Changing an antibody Fv against an XRE family transcriptional regulator

The target is an XRE family transcriptional regulator from Erysipelotrichales.

Target sequence: MNKIAKVNHPVVKNIVRVINDKGFKQNAIAENAGMTPQALCDVIGDRRILKINEIVRLAAALGVDISELFKTD

Starting Fv, numbered sequentially along each chain: VH: QVQLLESGAELARPGASVKLSCKASGYTFTDSQMQWVRQRPGQGLEWIGAIGPNPSSTRYSQKFKGKATLTADTSSSTASMQLSSLASEDSAVYYCARQQRFFGYWGQGTSVTVSS VL: DIQMTQSPSSLSASLGGKVTITCKANQDILDILAWYQHKPGKGPRLLIYYADNLESGISSRFSGSGSGRDYSFSISNLEPEDAATYYCLQLYSGSPTFGGGTKLEIK

All structures and binding effects described here are predicted by computation, and none has been measured.

The first mutant combines VH Gly52Glu, VH Arg59Leu and VL Tyr92Met, and is predicted to bind much more weakly than the starting design, our initial baseline. In that baseline, VH Gly52 grazes target Lys22, VH Arg59 hydrogen-bonds to the backbone of target Gly63, and VL Tyr92 rests on target Val56. Leucine cannot make that side-chain hydrogen bond, but the mutant has no reliable modelled placement, so the cause stays open.

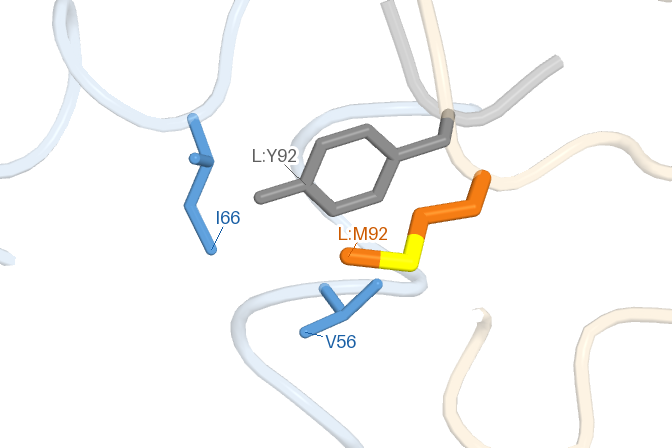
VL Tyr92Met near target Val56 and Ile66, with the old side chain gray, the new one orange and target residues blue. Dashes in these pictures mark polar contacts in a single prediction; the text follows the consensus of the predictions, so the two can differ.

With VH Ser57Asn and VL Ser93Leu, predicted binding is much weaker. VH Asn57 keeps serine's packing against target Lys22 and adds a hydrogen bond, while VL Leu93 only brushes target Asp65 and Ile66. However, VH Pro53 loses target Gly23, and VH Asn54 loses its bond to the target Asp21 backbone. The new bond may come at the cost of unsettling CDR-H2.

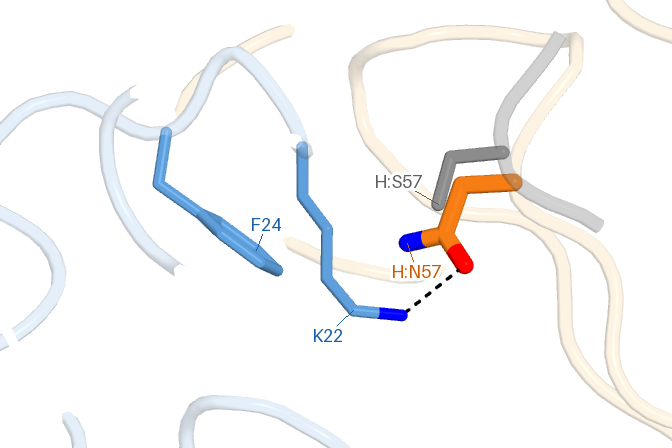
VH Ser57Asn beside target Lys22 and Phe24.

Next come VL Tyr50Asp and VL Gly94Phe, which together are predicted to bind far more weakly. VL Asp50 trades packing on target Arg57 for a salt bridge, and VH Arg101 now lies near that same positive residue. VL Phe94 lies against target Val64 and Asp65 but loses glycine's backbone hydrogen bond to the latter. The new contacts apparently fail to repay those they replace.

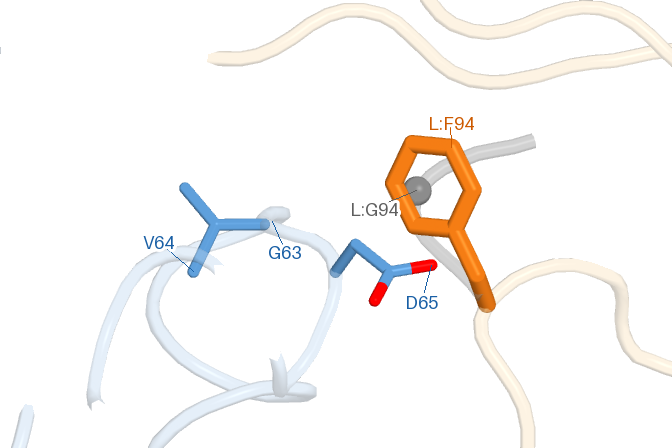
VL Gly94Phe with target Gly63, Val64 and Asp65.

A mutant carrying VH Gln33Trp, VL Leu91His and VL Ser93Leu is also expected to bind much more weakly. VH Gln33 normally packs against target Phe24 and hydrogen-bonds to the backbone of target Ala61, whereas the two VL residues have only marginal contact. Tryptophan may be too bulky here, though the modelled complex is too uncertain to tell.

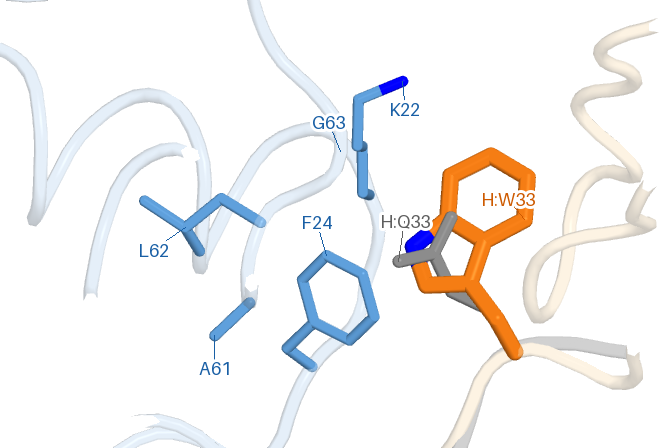
VH Gln33Trp among target Lys22, Phe24, Ala61, Leu62 and Gly63.

Pairing VH Pro53Glu with VL Ser93Asn makes predicted binding much weaker. The proline sits against target Gly23 and Phe24, but glutamate merely skims target Lys25, and VL Asn93 stays peripheral. VH Thr30 and Ser57 gain contacts, while VH Asp31, Gln33 and Asn54 lose their hold on target Ala28, Phe24 and Asp21, respectively. Proline's rigid ring probably helps organize this patch.

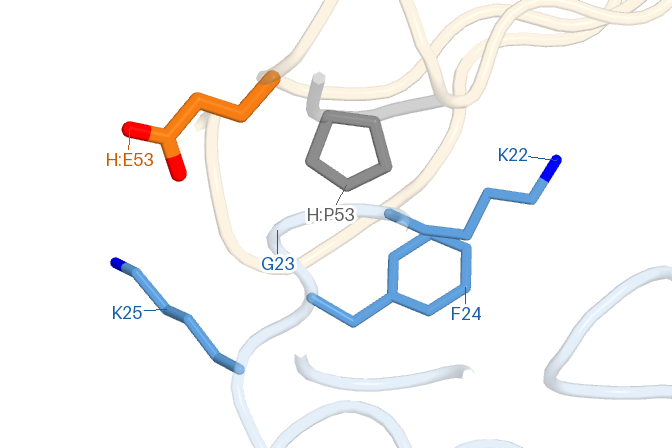
VH Pro53Glu with target Lys22, Gly23, Phe24 and Lys25.

The VH Ser32Phe and VL Tyr50Ser mutant is predicted to bind far more weakly. It puts a large ring where serine just reaches target Asn32, and removes the ring lying against target Arg57. Crowding or lost packing could be responsible, but no dependable bound structure emerges.

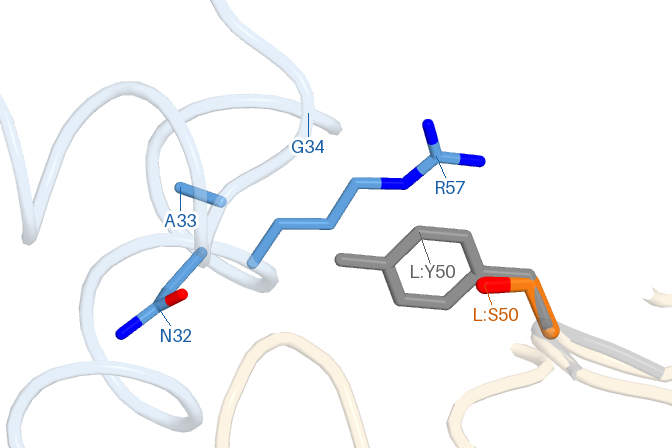
VL Tyr50Ser, with the mutant laid onto the baseline's pose, near target Asn32, Ala33, Gly34 and Arg57.

With VH Met34Ile and VL Leu30Arg, the Fv is predicted to bind more tightly. VH position 34 has no steady target contact with either side chain. VL Arg30 packs on target Val56 as leucine does, plausibly through the hydrocarbon part of its side chain. The new contact is elsewhere, a hydrogen bond from VL Tyr50 to the backbone of target Asn32. The benefit may therefore be indirect, and neither change can be credited alone. Both join the baseline.

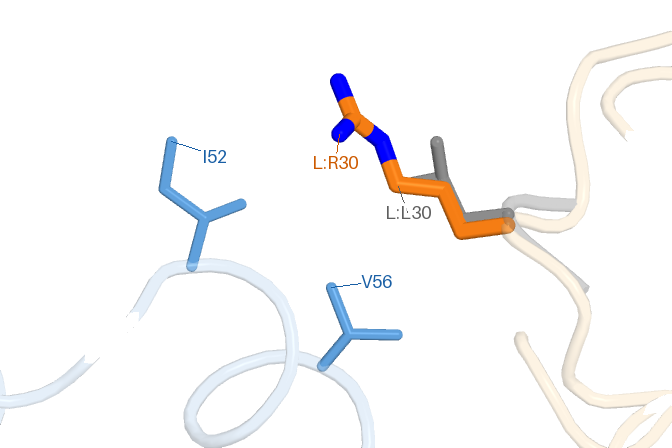
VL Leu30Arg beside target Ile52 and Val56.

Adding VH Asp31Phe, VL Leu91Ile and VL Tyr92Trp gives much weaker predicted binding. VH Asp31 forms a salt bridge with target Lys25 and packs on target Ala28, and phenylalanine removes that charge. The VL changes alter the side chains near target Ala60 and Val56. Without a trustworthy placement for the mutant, the lost salt bridge is only a suspect.

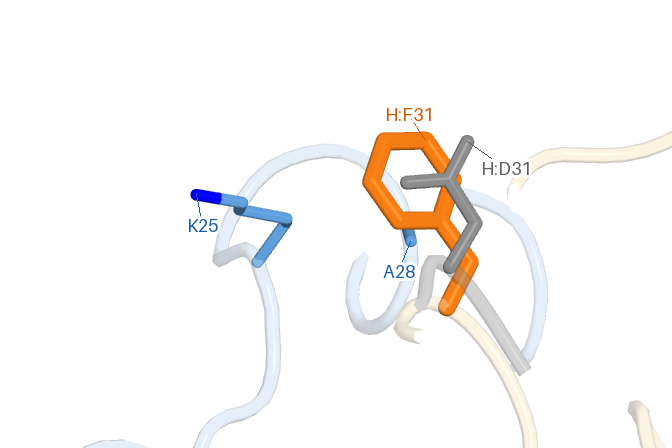
VH Asp31Phe near target Lys25 and Ala28.

VH Gly52Asp together with VH Pro53Arg is predicted to bind much more weakly. VH Asp52 gains a salt bridge to target Lys22 and packs on target Phe24, while VH Arg53 bonds to the target Gly23 backbone but gives up proline's contact with Phe24. Despite further gains at VH Asp31 and Gln100, VH Asn54 loses its grip on target Asp21 and Lys22. The original glycine and proline may give the loop a shape that matters more than added charge pairing.

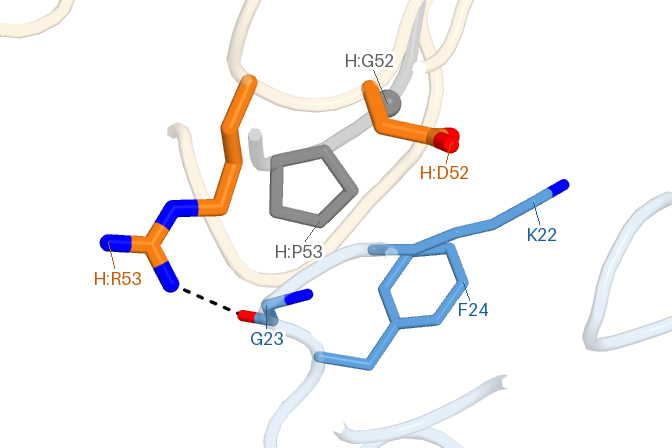
VH Pro53Arg and VH Gly52Asp with target Lys22, Gly23 and Phe24.

For VH Asp31Val with VH Asn54Gln, the prediction is weaker binding. VH Gln54 reproduces asparagine's contacts with target Asp21 and Lys22. VH Val31, in contrast, loses the salt bridge and hardly reaches target Lys25 or Ala28. This points toward position 31, although the changes are not tested separately.

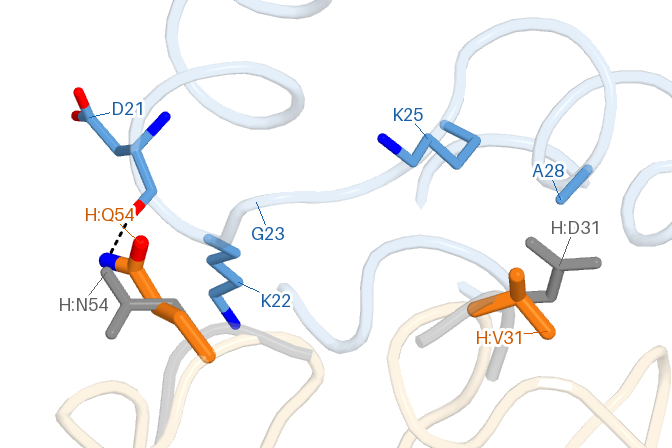
VH Asn54Gln and VH Asp31Val with target Asp21, Lys22, Gly23, Lys25 and Ala28.

The combination of VH Asn54Asp, VL Arg30Asn and VL Leu91Val is expected to bind far more weakly. Aspartate cannot donate asparagine's hydrogen bond to the target Asp21 backbone, and it brings negative charge near an acidic residue. The VL changes shorten the side chains facing target Val56 and Ala60. These are only possible causes, since the mutant's position on the target is unresolved.

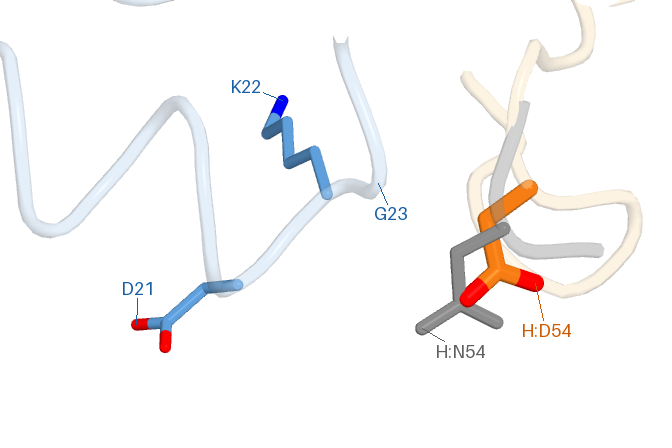
VH Asn54Asp near target Asp21, Lys22 and Gly23.

Predicted binding is much weaker with VH Gln33Val and VH Arg59Tyr. Both original side chains hydrogen-bond to the target backbone, at Ala61 and Gly63 respectively. Valine has no polar group, and tyrosine has a different reach from arginine, so both bonds may be lost. Again, the modelled complex is too unsure to confirm this.

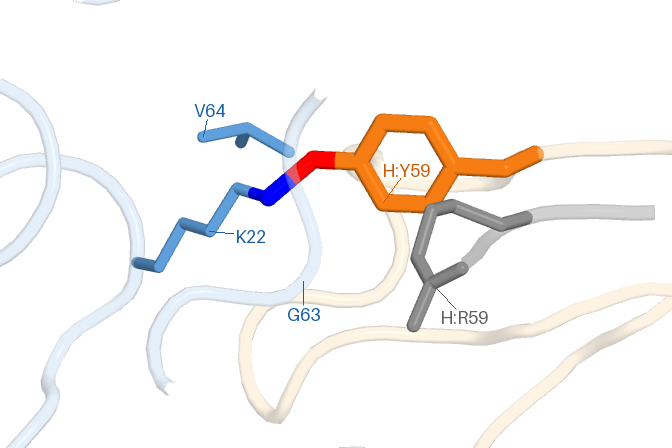
VH Arg59Tyr with target Lys22, Gly63 and Val64.

A mutant with VH Thr30Asp and VH Gln100Val is predicted to bind about as tightly as the baseline. VH Asp30 turns a faint contact with target Lys25 into a salt bridge, and VH Val100, like glutamine, only grazes target Asn32. Because VH Asp31 already pairs with that lysine, another acid may add little. Neither change is kept.

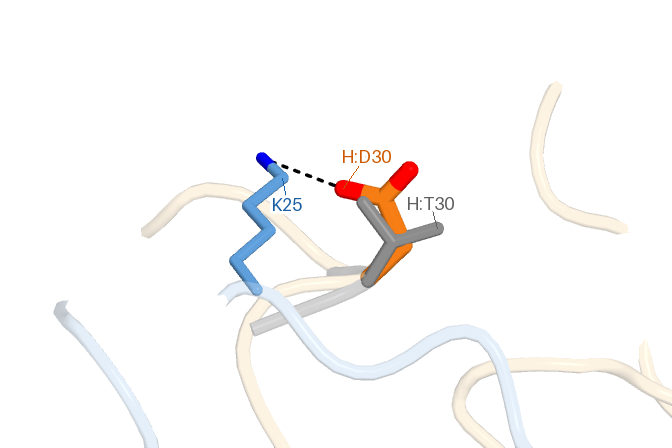
VH Thr30Asp beside target Lys25.

VL Leu91Asp and VL Gly94Asn lead to much weaker predicted binding. VL Asn94 packs on target Val64 but loses the backbone hydrogen bond to target Asp65. VL Asp91 remains barely in reach of target Ala60, while VH Gln99 loses its bond to that alanine's backbone. Either the new charge or the larger residue at 94 could be disturbing the fit.

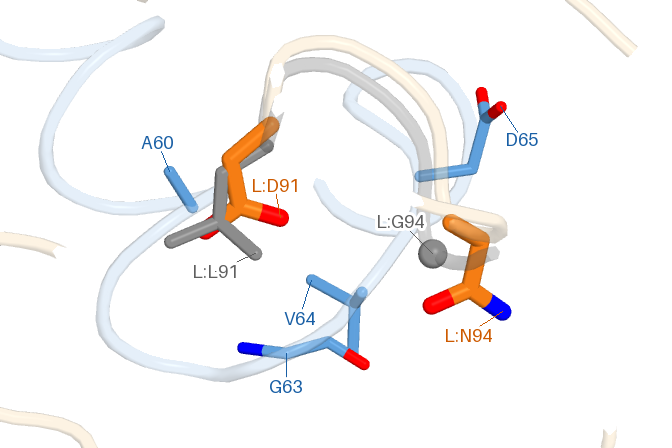
VL Gly94Asn and VL Leu91Asp with target Ala60, Gly63, Val64 and Asp65.

The mutant with VH Asn54Gly, VH Gln100Leu and VL Gly94Ala is predicted to bind more tightly. VH Gly54 gives up the bond to target Asp21 and the packing on target Lys22, but retains the backbone-to-backbone bond with Lys22. VH Leu100 now packs against target Glu31. VL Ala94 reaches target Val64 while keeping the bond to target Asp65, which phenylalanine and asparagine both lose, so its small size seems to suit the spot.

Elsewhere, VH Thr30 gains a hydrogen bond to target Lys25, and the backbones of VH Ser56 and Arg101 bond to target Lys22 and Asn32, respectively. VH Arg59 no longer sits close to the like charge of target Lys22, though VL Tyr50 loses its bond to target Asn32. The three changes share the credit and all enter the baseline.

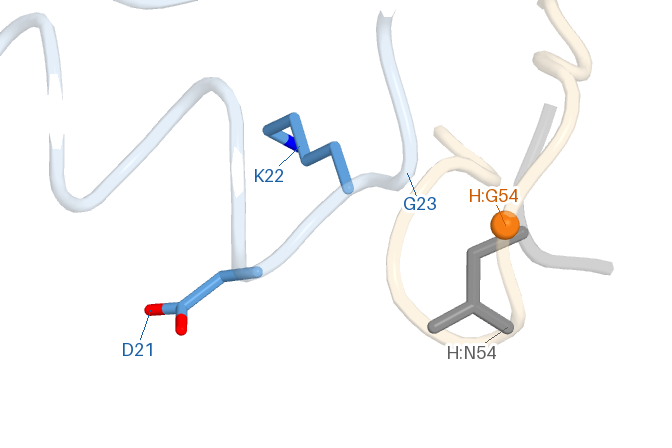
VH Asn54Gly with target Asp21, Lys22 and Gly23.

With VH Ser56Arg and VL Tyr50Arg, the Fv is predicted to bind much more weakly. VH Arg56 swaps the backbone bond to target Lys22 for a salt bridge with target Asp21. VL Arg50 still packs on target Arg57 but places positive charge beside it, and VH Arg101 loses its backbone-to-backbone bond with target Asn32. Repulsion and lost backbone bonds plausibly outweigh the salt bridge.

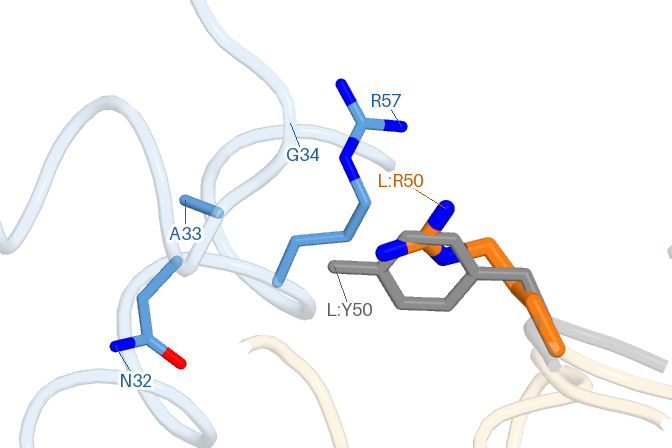
VL Tyr50Arg near target Asn32, Ala33, Gly34 and Arg57.

The best design overall carries VH Met34Ile, Asn54Gly and Gln100Leu with VL Leu30Arg and Gly94Ala. It is predicted to bind much more tightly than the starting Fv, and its interface is modelled with confidence.

Final sequence: VH: QVQLLESGAELARPGASVKLSCKASGYTFTDSQIQWVRQRPGQGLEWIGAIGPGPSSTRYSQKFKGKATLTADTSSSTASMQLSSLASEDSAVYYCARQLRFFGYWGQGTSVTVSS VL: DIQMTQSPSSLSASLGGKVTITCKANQDIRDILAWYQHKPGKGPRLLIYYADNLESGISSRFSGSGSGRDYSFSISNLEPEDAATYYCLQLYSASPTFGGGTKLEIK

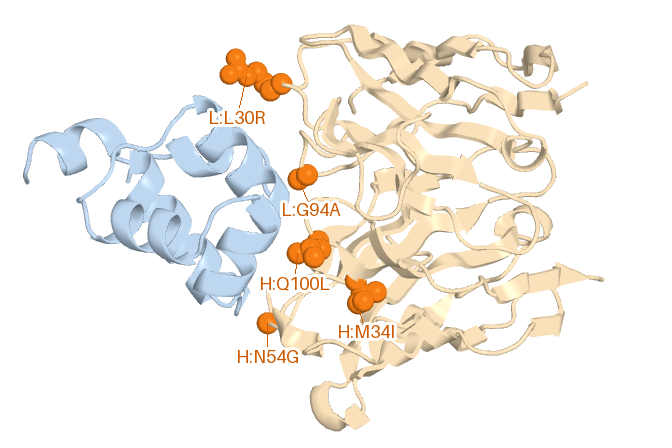
The whole final complex, with the target pale blue, the binder pale orange and side chains that differ from the start as orange spheres.

Every mutant combines changes, so preferences at single positions are inferences. Along target Lys22 to Lys25, the predictions favor a compact CDR-H2, with VH Gly52, Pro53, Gly54, Ser56 and Ser57, and an acid at VH 31 for Lys25. They favor polar side chains able to reach the target backbone: VH Gln99 for Ala60, VH Gln33 for Ala61 and VH Arg59 for Gly63. The target helix bearing Glu31 and Asn32 is served by VH Leu100 and Arg101. Target Val56 and Arg57 suit broad packing from VL Arg30, Ile32, Tyr50 and Tyr92, while target Val64 and Asp65 suit a small residue, alanine, at VL 94.

The predictions argue against enlarging the CDR-H2 residues, removing the acid at VH 31, replacing VL Tyr50 or putting bulk at VL 94. Above all, they disfavor gaining a salt bridge at the expense of existing packing and backbone hydrogen bonds.